# A helical minibinder against an SgcJ/EcaC family oxidoreductase

A leucine on a short helical stretch marks the middle of this site on a bacterial SgcJ/EcaC family oxidoreductase. It belongs to a hydrophobic patch with a glutamate at one end and polar loops at the other. All structures and binding outcomes here are computed, and none has been tested by experiment.

Target sequence: MSDARAVALIVEVETAWNSHDMERFAACFAADADFVNVGGWWWRGRDEIQENHAILHLTSFKGSVMDIQLAALKVVVPEVFVLHVKWRMTGHGKSGVESTTDPRHGIWSWVVRDRGGNLQIVSAQNTETLPMPSDHPLAHLTPR

Starting binder sequence: MKLEDMKEIAESLADKVENTGMTAKDVGKEFLDANPEISEDDAYFIAARFFKLARERKAAAAQ

Predicted structure:
Amino acid sequence: MSDARAVALIVEVETAWNSHDMERFAACFAADADFVNVGGWWWRGRDEIQENHAILHLTSFKGSVMDIQLAALKVVVPEVFVLHVKWRMTGHGKSGVESTTDPRHGIWSWVVRDRGGNLQIVSAQNTETLPMPSDHPLAHLTPR
Amino acid sequence: MKLEDMKEIAESLADKVENTGMTAKDVGKEFLDANPEISEDDAYFIAARFFKLARERKAAAAQ
Repeated sequence: MSDARAVALIVEVETAWNSHDMERFAACFAADADFVNVGGWWWRGRDEIQENHAILHLTSFKGSVMDIQLAALKVVVPEVFVLHVKWRMTGHGKSGVESTTDPRHGIWSWVVRDRGGNLQIVSAQNTETLPMPSDHPLAHLTPR
Repeated sequence: MKLEDMKEIAESLADKVENTGMTAKDVGKEFLDANPEISEDDAYFIAARFFKLARERKAAAAQ
């Protein structure tokens, strides 16, 4: 898999999110995909991924805008890849009200399977980068 | 909002999905757009509950 194909998948995921089209978003995933969100909630299968994101995009993600960039591409075997992507979200917040926290950031790891040029995410694990208070013991260590 | 009121709203929205053939997404959007004062947590509870009810009723009708 090339960087160009990985970026095309990222653009599709980003576009679906920003259109708030969760059927399109879920179509990026395998039928039996696993999705673990930043809170450790585990959604099993494309249908659960779609339904739970539809609920979220009616509520906390209604005004959200996502920017997703490729951070690393790892080839496990010819048909299986790991993508680490960095995401930045604005507009997350109360439904029909102003955002309460902006921006949010994180790293999203995707296991991607290639079936004859059809890329599908089979597992997605998300980790949110938390703000570090200035008095935190590790505040002197800047993440890269 | 009181829990029983949210349950009643969720039942009504699931009824609307069943009776009109609209998707749960579109029913939910219509309701929440008309009721912007509902808190995010209450909106999530209502949406999650009525999506589940709509799915269950659709599965039962298909049997």

In the starting model, binder F51 on helix 3 rests against target E51, A54, I55 and L58, while binder Y44 covers target I55 and L56. Binder E40 lies against target S60 and hydrogen-bonds to the backbone of target K94, and binder R55 forms a salt bridge with target E51. On binder helix 2, L32 meets target L58 and D33 pairs with target K62.

Mutations always refer to the binder. Each mutant is made from the running best and compared with it.

## Helix 3 and its surroundings

A47M+F50H raises predicted affinity and becomes the running best. A47 only grazes target I55, whereas the longer methionine reaches target T59, and binder K29 now settles against target L58. Position 50 makes no lasting contact with either side chain. Better filling by methionine is a plausible cause, but the two mutations are not tested apart.

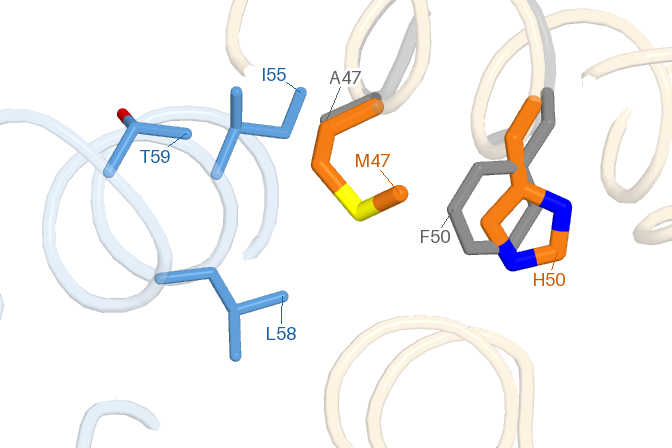
A47M+F50H beside target I55, L58 and T59, with old side chains in gray, new ones in orange and target residues in blue. Here and below, any dashes link polar atoms that lie close in one sampled model; the text follows the consensus of the predictions, so the two can differ.

K29I+D41Q+A43E+R55Q is predicted to destabilize the complex severely, leaving no reliable binding pose. It removes the charge that pairs with target E51 and replaces the lysine lying on target L58. It also alters light contacts with target T59, S95 and G96, so no single cause can be assigned.

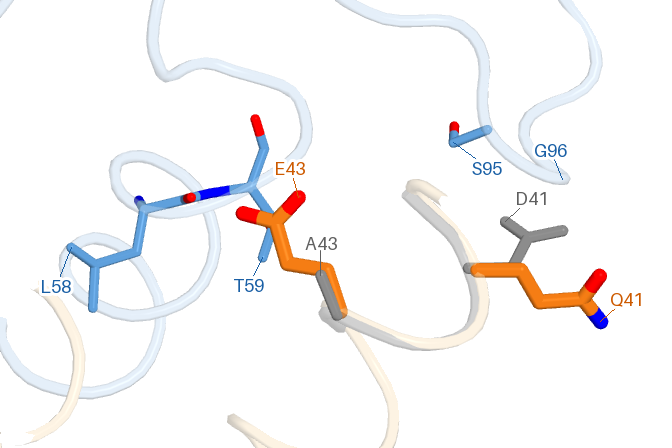
A43E and D41Q, overlaid on the earlier design's pose, with target L58, T59, S95 and G96.

With S39D, predicted affinity rises, and the mutation is kept. Neither residue at this loop position holds a target contact, and binder Y44 loses one with target T59. Aspartate may cap the start of helix 3 and steady neighboring E40, although the contacts do not show this.

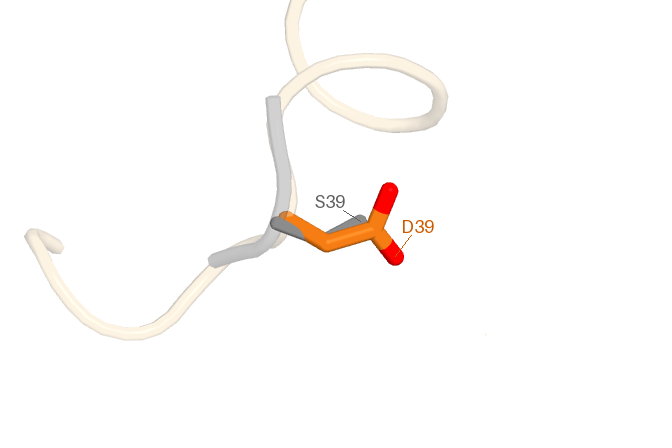
S39D, with no target residue close enough to be drawn.

E8R lowers predicted affinity sharply. Position 8, on helix 1, makes no persistent target contact before or after. The charge reversal might disturb the binder's own electrostatics, but the interface offers no explanation.

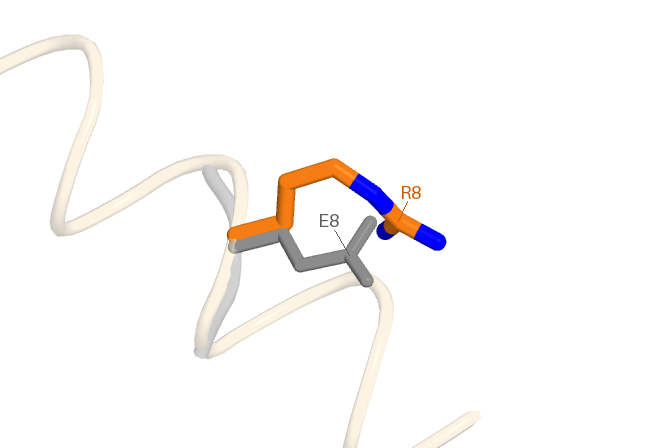
E8R, with no target residue within drawing range.

## Around target E51 and L58

R55K is predicted to destabilize the complex greatly. Lysine still forms the salt bridge with target E51, so positive charge alone appears insufficient. Arginine's longer reach and flat guanidinium group, which can donate several hydrogen bonds, may suit this glutamate better.

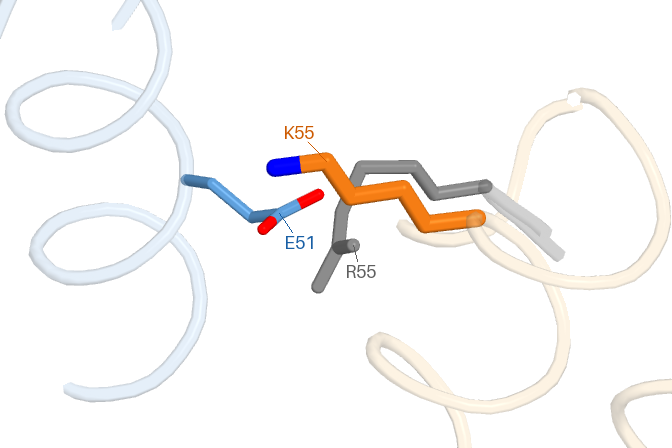
R55K beside target E51.

L32I leaves predicted affinity about level and is not adopted. Leucine sits firmly on target L58, while isoleucine only brushes target L58 and K62. Binder M47 gains packing against target L58, which may compensate, and binder E40 loses its packing against target K94.

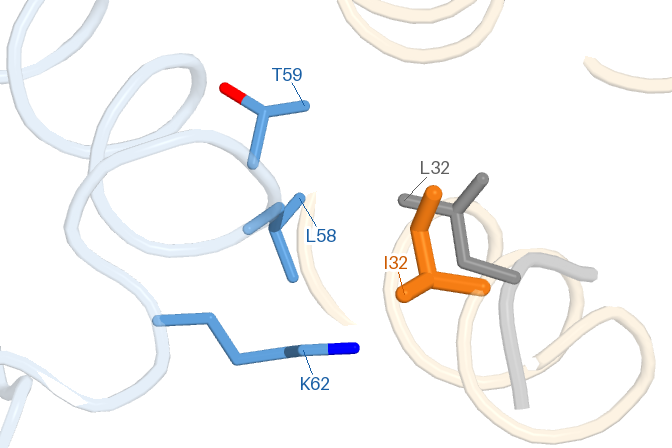
L32I with target L58, T59 and K62.

For K25R+A43M+M47Q+A48L, predicted affinity falls steeply, and the binder cannot be placed with confidence. The original residues all lie lightly against target I55, L58 or T59. Bulky replacements for the alanines could crowd this close approach, and glutamine brings a polar group to a largely nonpolar surface.

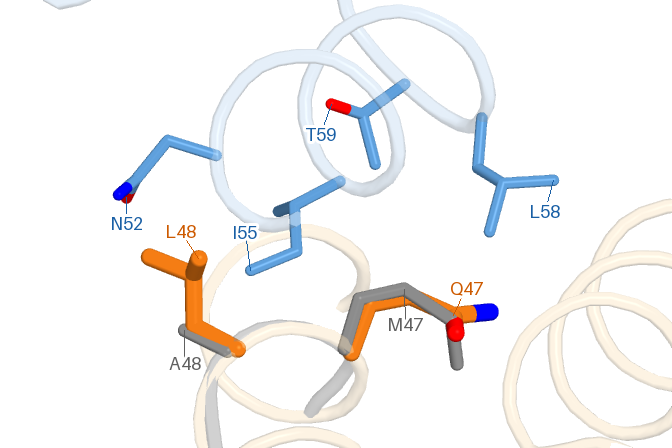
A48L and M47Q, superposed on the earlier design's pose, with target N52, I55, L58 and T59.

K29R+D41L+M47L+F51A also brings a large fall in predicted affinity and no dependable pose. Alanine removes the ring spanning target E51, A54, I55 and L58. That loss is the leading suspect, though the mutations at 29 and 47 also affect residues next to target L58.

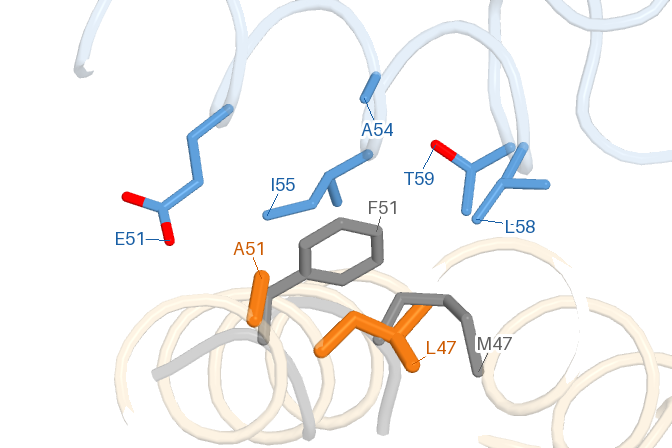
F51A and M47L with target E51, A54, I55, L58 and T59.

K2P+M22R is predicted to destabilize the complex substantially. Both positions lie in loops without stable target contacts, yet binder E40 loses its packing on target G93 and its hydrogen bond to the target K94 backbone. How these mutations would produce that shift is unclear.

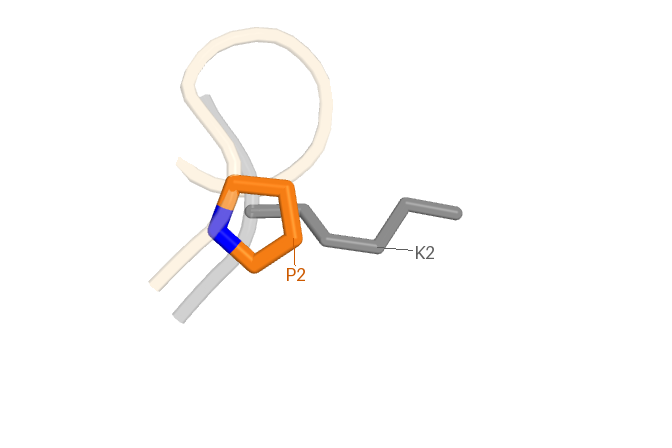
K2P, with no target residue near enough to show.

Under L32N+A43V, predicted affinity drops far and the pose becomes uncertain. Polar asparagine replaces the leucine on target L58, and branched valine replaces an alanine that skims target T59. Lost hydrophobic contact, crowding or both could be responsible.

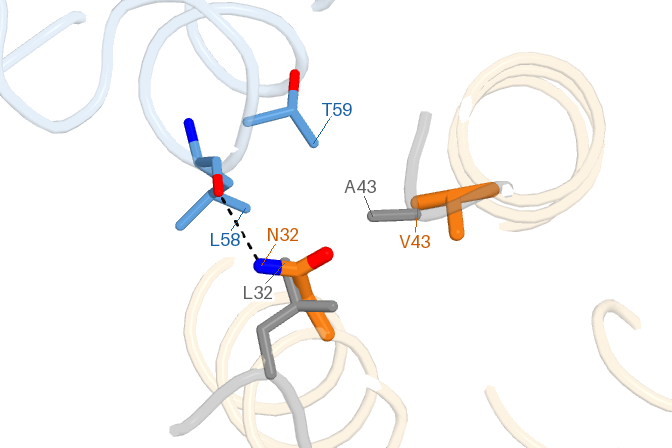
L32N+A43V with target L58 and T59.

K52Y lowers predicted affinity, though less drastically. The lysine makes a glancing contact with target E51, and tyrosine keeps none. A positive charge near this glutamate may help even without a salt bridge.

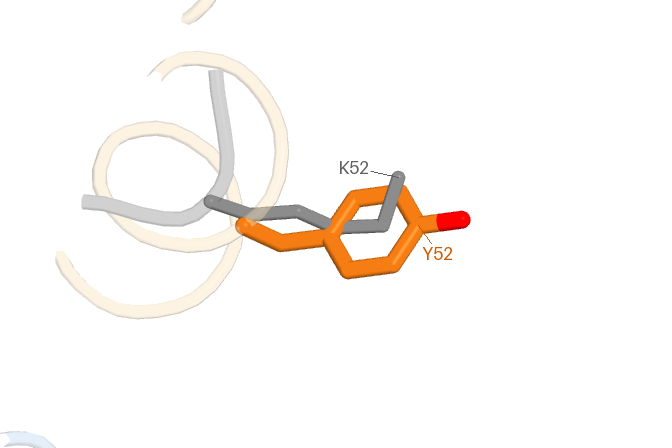
K52Y, with no target residue in drawing range.

F51I is predicted to destabilize the complex profoundly, and no credible pose remains. This single mutation isolates the importance of the phenylalanine. Isoleucine is also hydrophobic, but its shorter, branched side chain probably cannot cover target E51, A54, I55 and L58 as the flat ring does.

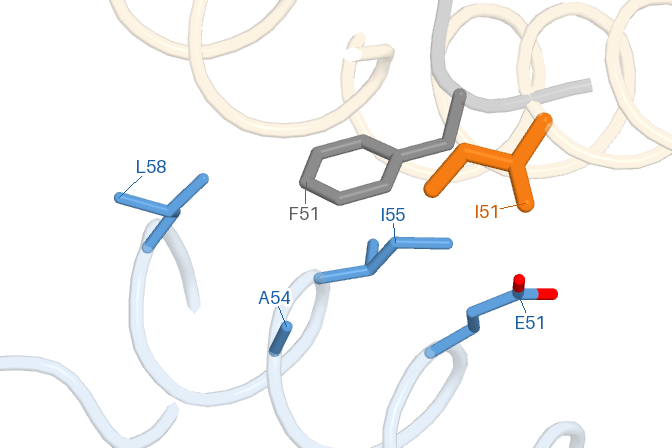
F51I against target E51, A54, I55 and L58.

## The target loops and the binder's periphery

A43S leaves predicted affinity essentially unchanged and is not retained. Serine skims target T59 just as alanine does, although binder E40 loses its packing on target G93. The position seems to accept a small side chain, whether polar or not.

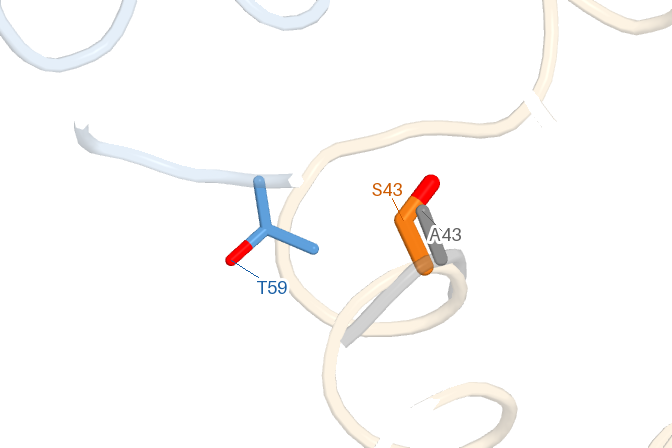
A43S beside target T59.

D15T+M22R makes little difference to predicted affinity, so the running best stands. Neither position engages the target before or after. Because M22R is tolerated here, K2P becomes the likelier cause of the earlier loss with K2P+M22R.

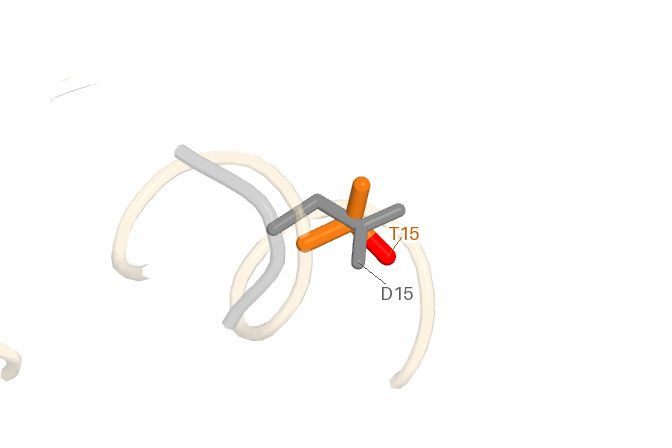
D15T, with no target residue close enough to appear.

Predicted affinity falls heavily with K29F+E40D+A48M+F51S, which yields no trustworthy pose. Serine removes the ring at 51, and aspartate shortens the side chain that reaches target S60, G93 and K94. Residues next to target L58 and I55 also grow. Given F51I, losing the ring could be enough, but it is not isolated here.

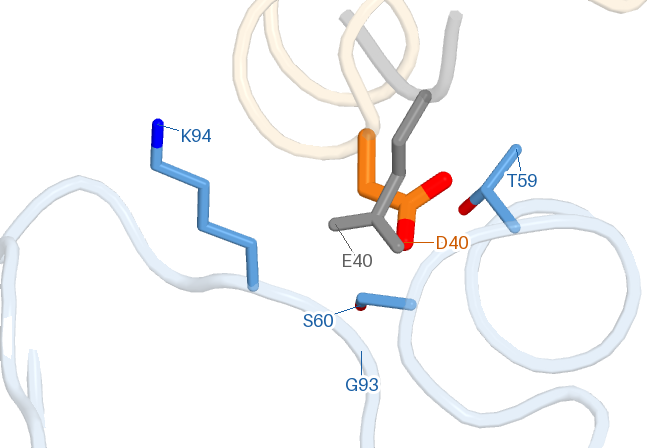
E40D with target T59, S60, G93 and K94.

E40D+Y44L is predicted to destabilize the complex strongly. Aspartate gives up the glutamate's contacts with target S60, G93 and K94, and instead lies against target S95, hydrogen-bonding to it and its backbone. Leucine only grazes target I55, L56 and T59, where tyrosine packs firmly against the first two. The new bonds apparently do not make up for what the two shorter side chains lose.

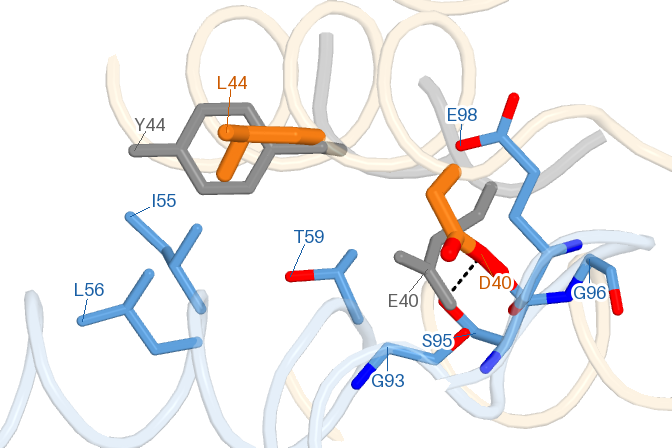
E40D+Y44L with target I55, L56, T59, G93, S95, G96 and E98.

E40L+A43T+A48N+F51Y sends predicted affinity far down, with the binder's placement unresolved. Leucine's side chain cannot hydrogen-bond to the target K94 backbone, and tyrosine adds a hydroxyl to the ring on the hydrophobic patch. The alanines near target T59 and I55 also become larger. This mutant therefore cannot show whether tyrosine alone would be tolerated at 51.

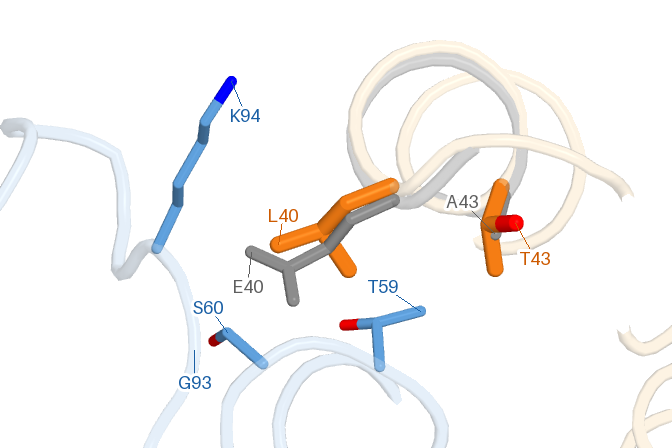
E40L and A43T, placed on the earlier design's pose, with target T59, S60, G93 and K94.

L3E+M22R+F31Y+R49E raises predicted affinity and is carried forward. None of these positions holds a target contact in either form, so direct contacts do not explain the gain. More polar side chains and a shifted charge balance may favor the binder's fold, but no one mutation can be credited.

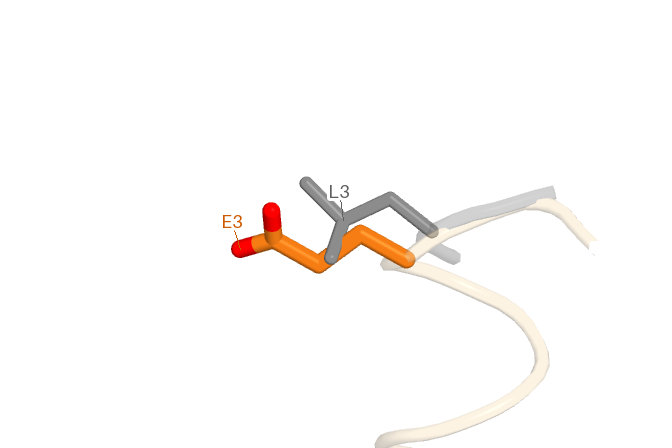
L3E, with no target residue close enough to be drawn.

## The assembled interface

The best design overall combines A47M+F50H, S39D and L3E+M22R+F31Y+R49E. Its predicted affinity is far above that of the starting binder, and its interface is modelled with confidence.

Final binder sequence: MKEEDMKEIAESLADKVENTGRTAKDVGKEYLDANPEIDEDDAYFIMAEHFKLARERKAAAAQ

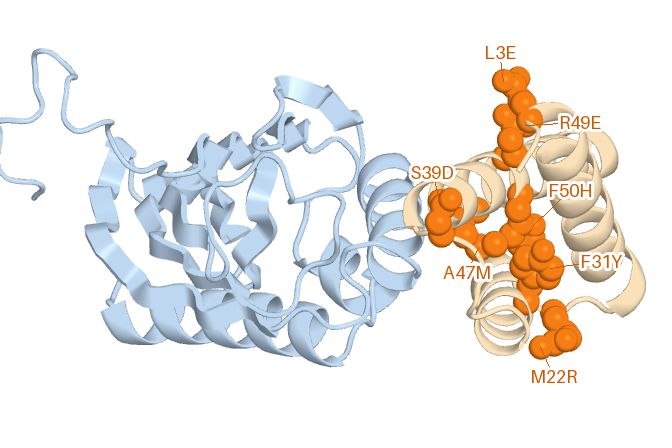
The whole final complex, with the target in pale blue, the binder in pale orange and side chains that differ from the start as orange spheres.

The predictions favor broad, nonpolar coverage of the target's helical patch. Binder F51 supplies a flat ring across target E51, A54, I55 and L58, and binder Y44 covers target I55 and L56, although its role is tested only alongside E40D. Binder L32, M47 and K29 gather around target L58, with isoleucine an acceptable alternative at 32.

At the polar ends, the models favor long side chains. Binder R55 pairs with target E51, with binder K52 retained nearby. Binder E40 reaches target S60 and G93 and hydrogen-bonds to the backbone of target K94.

The predictions argue against replacing the ring at binder position 51, substituting lysine at 55 or tyrosine at 52, and shortening 40 and 44 together. Small residues appear safest at binder positions 43 and 48, though larger ones are tried only in combinations. Positions outside the interface also need care: the models favor aspartate at 39 and strongly disfavor arginine at 8, although neither holds a contact with the target.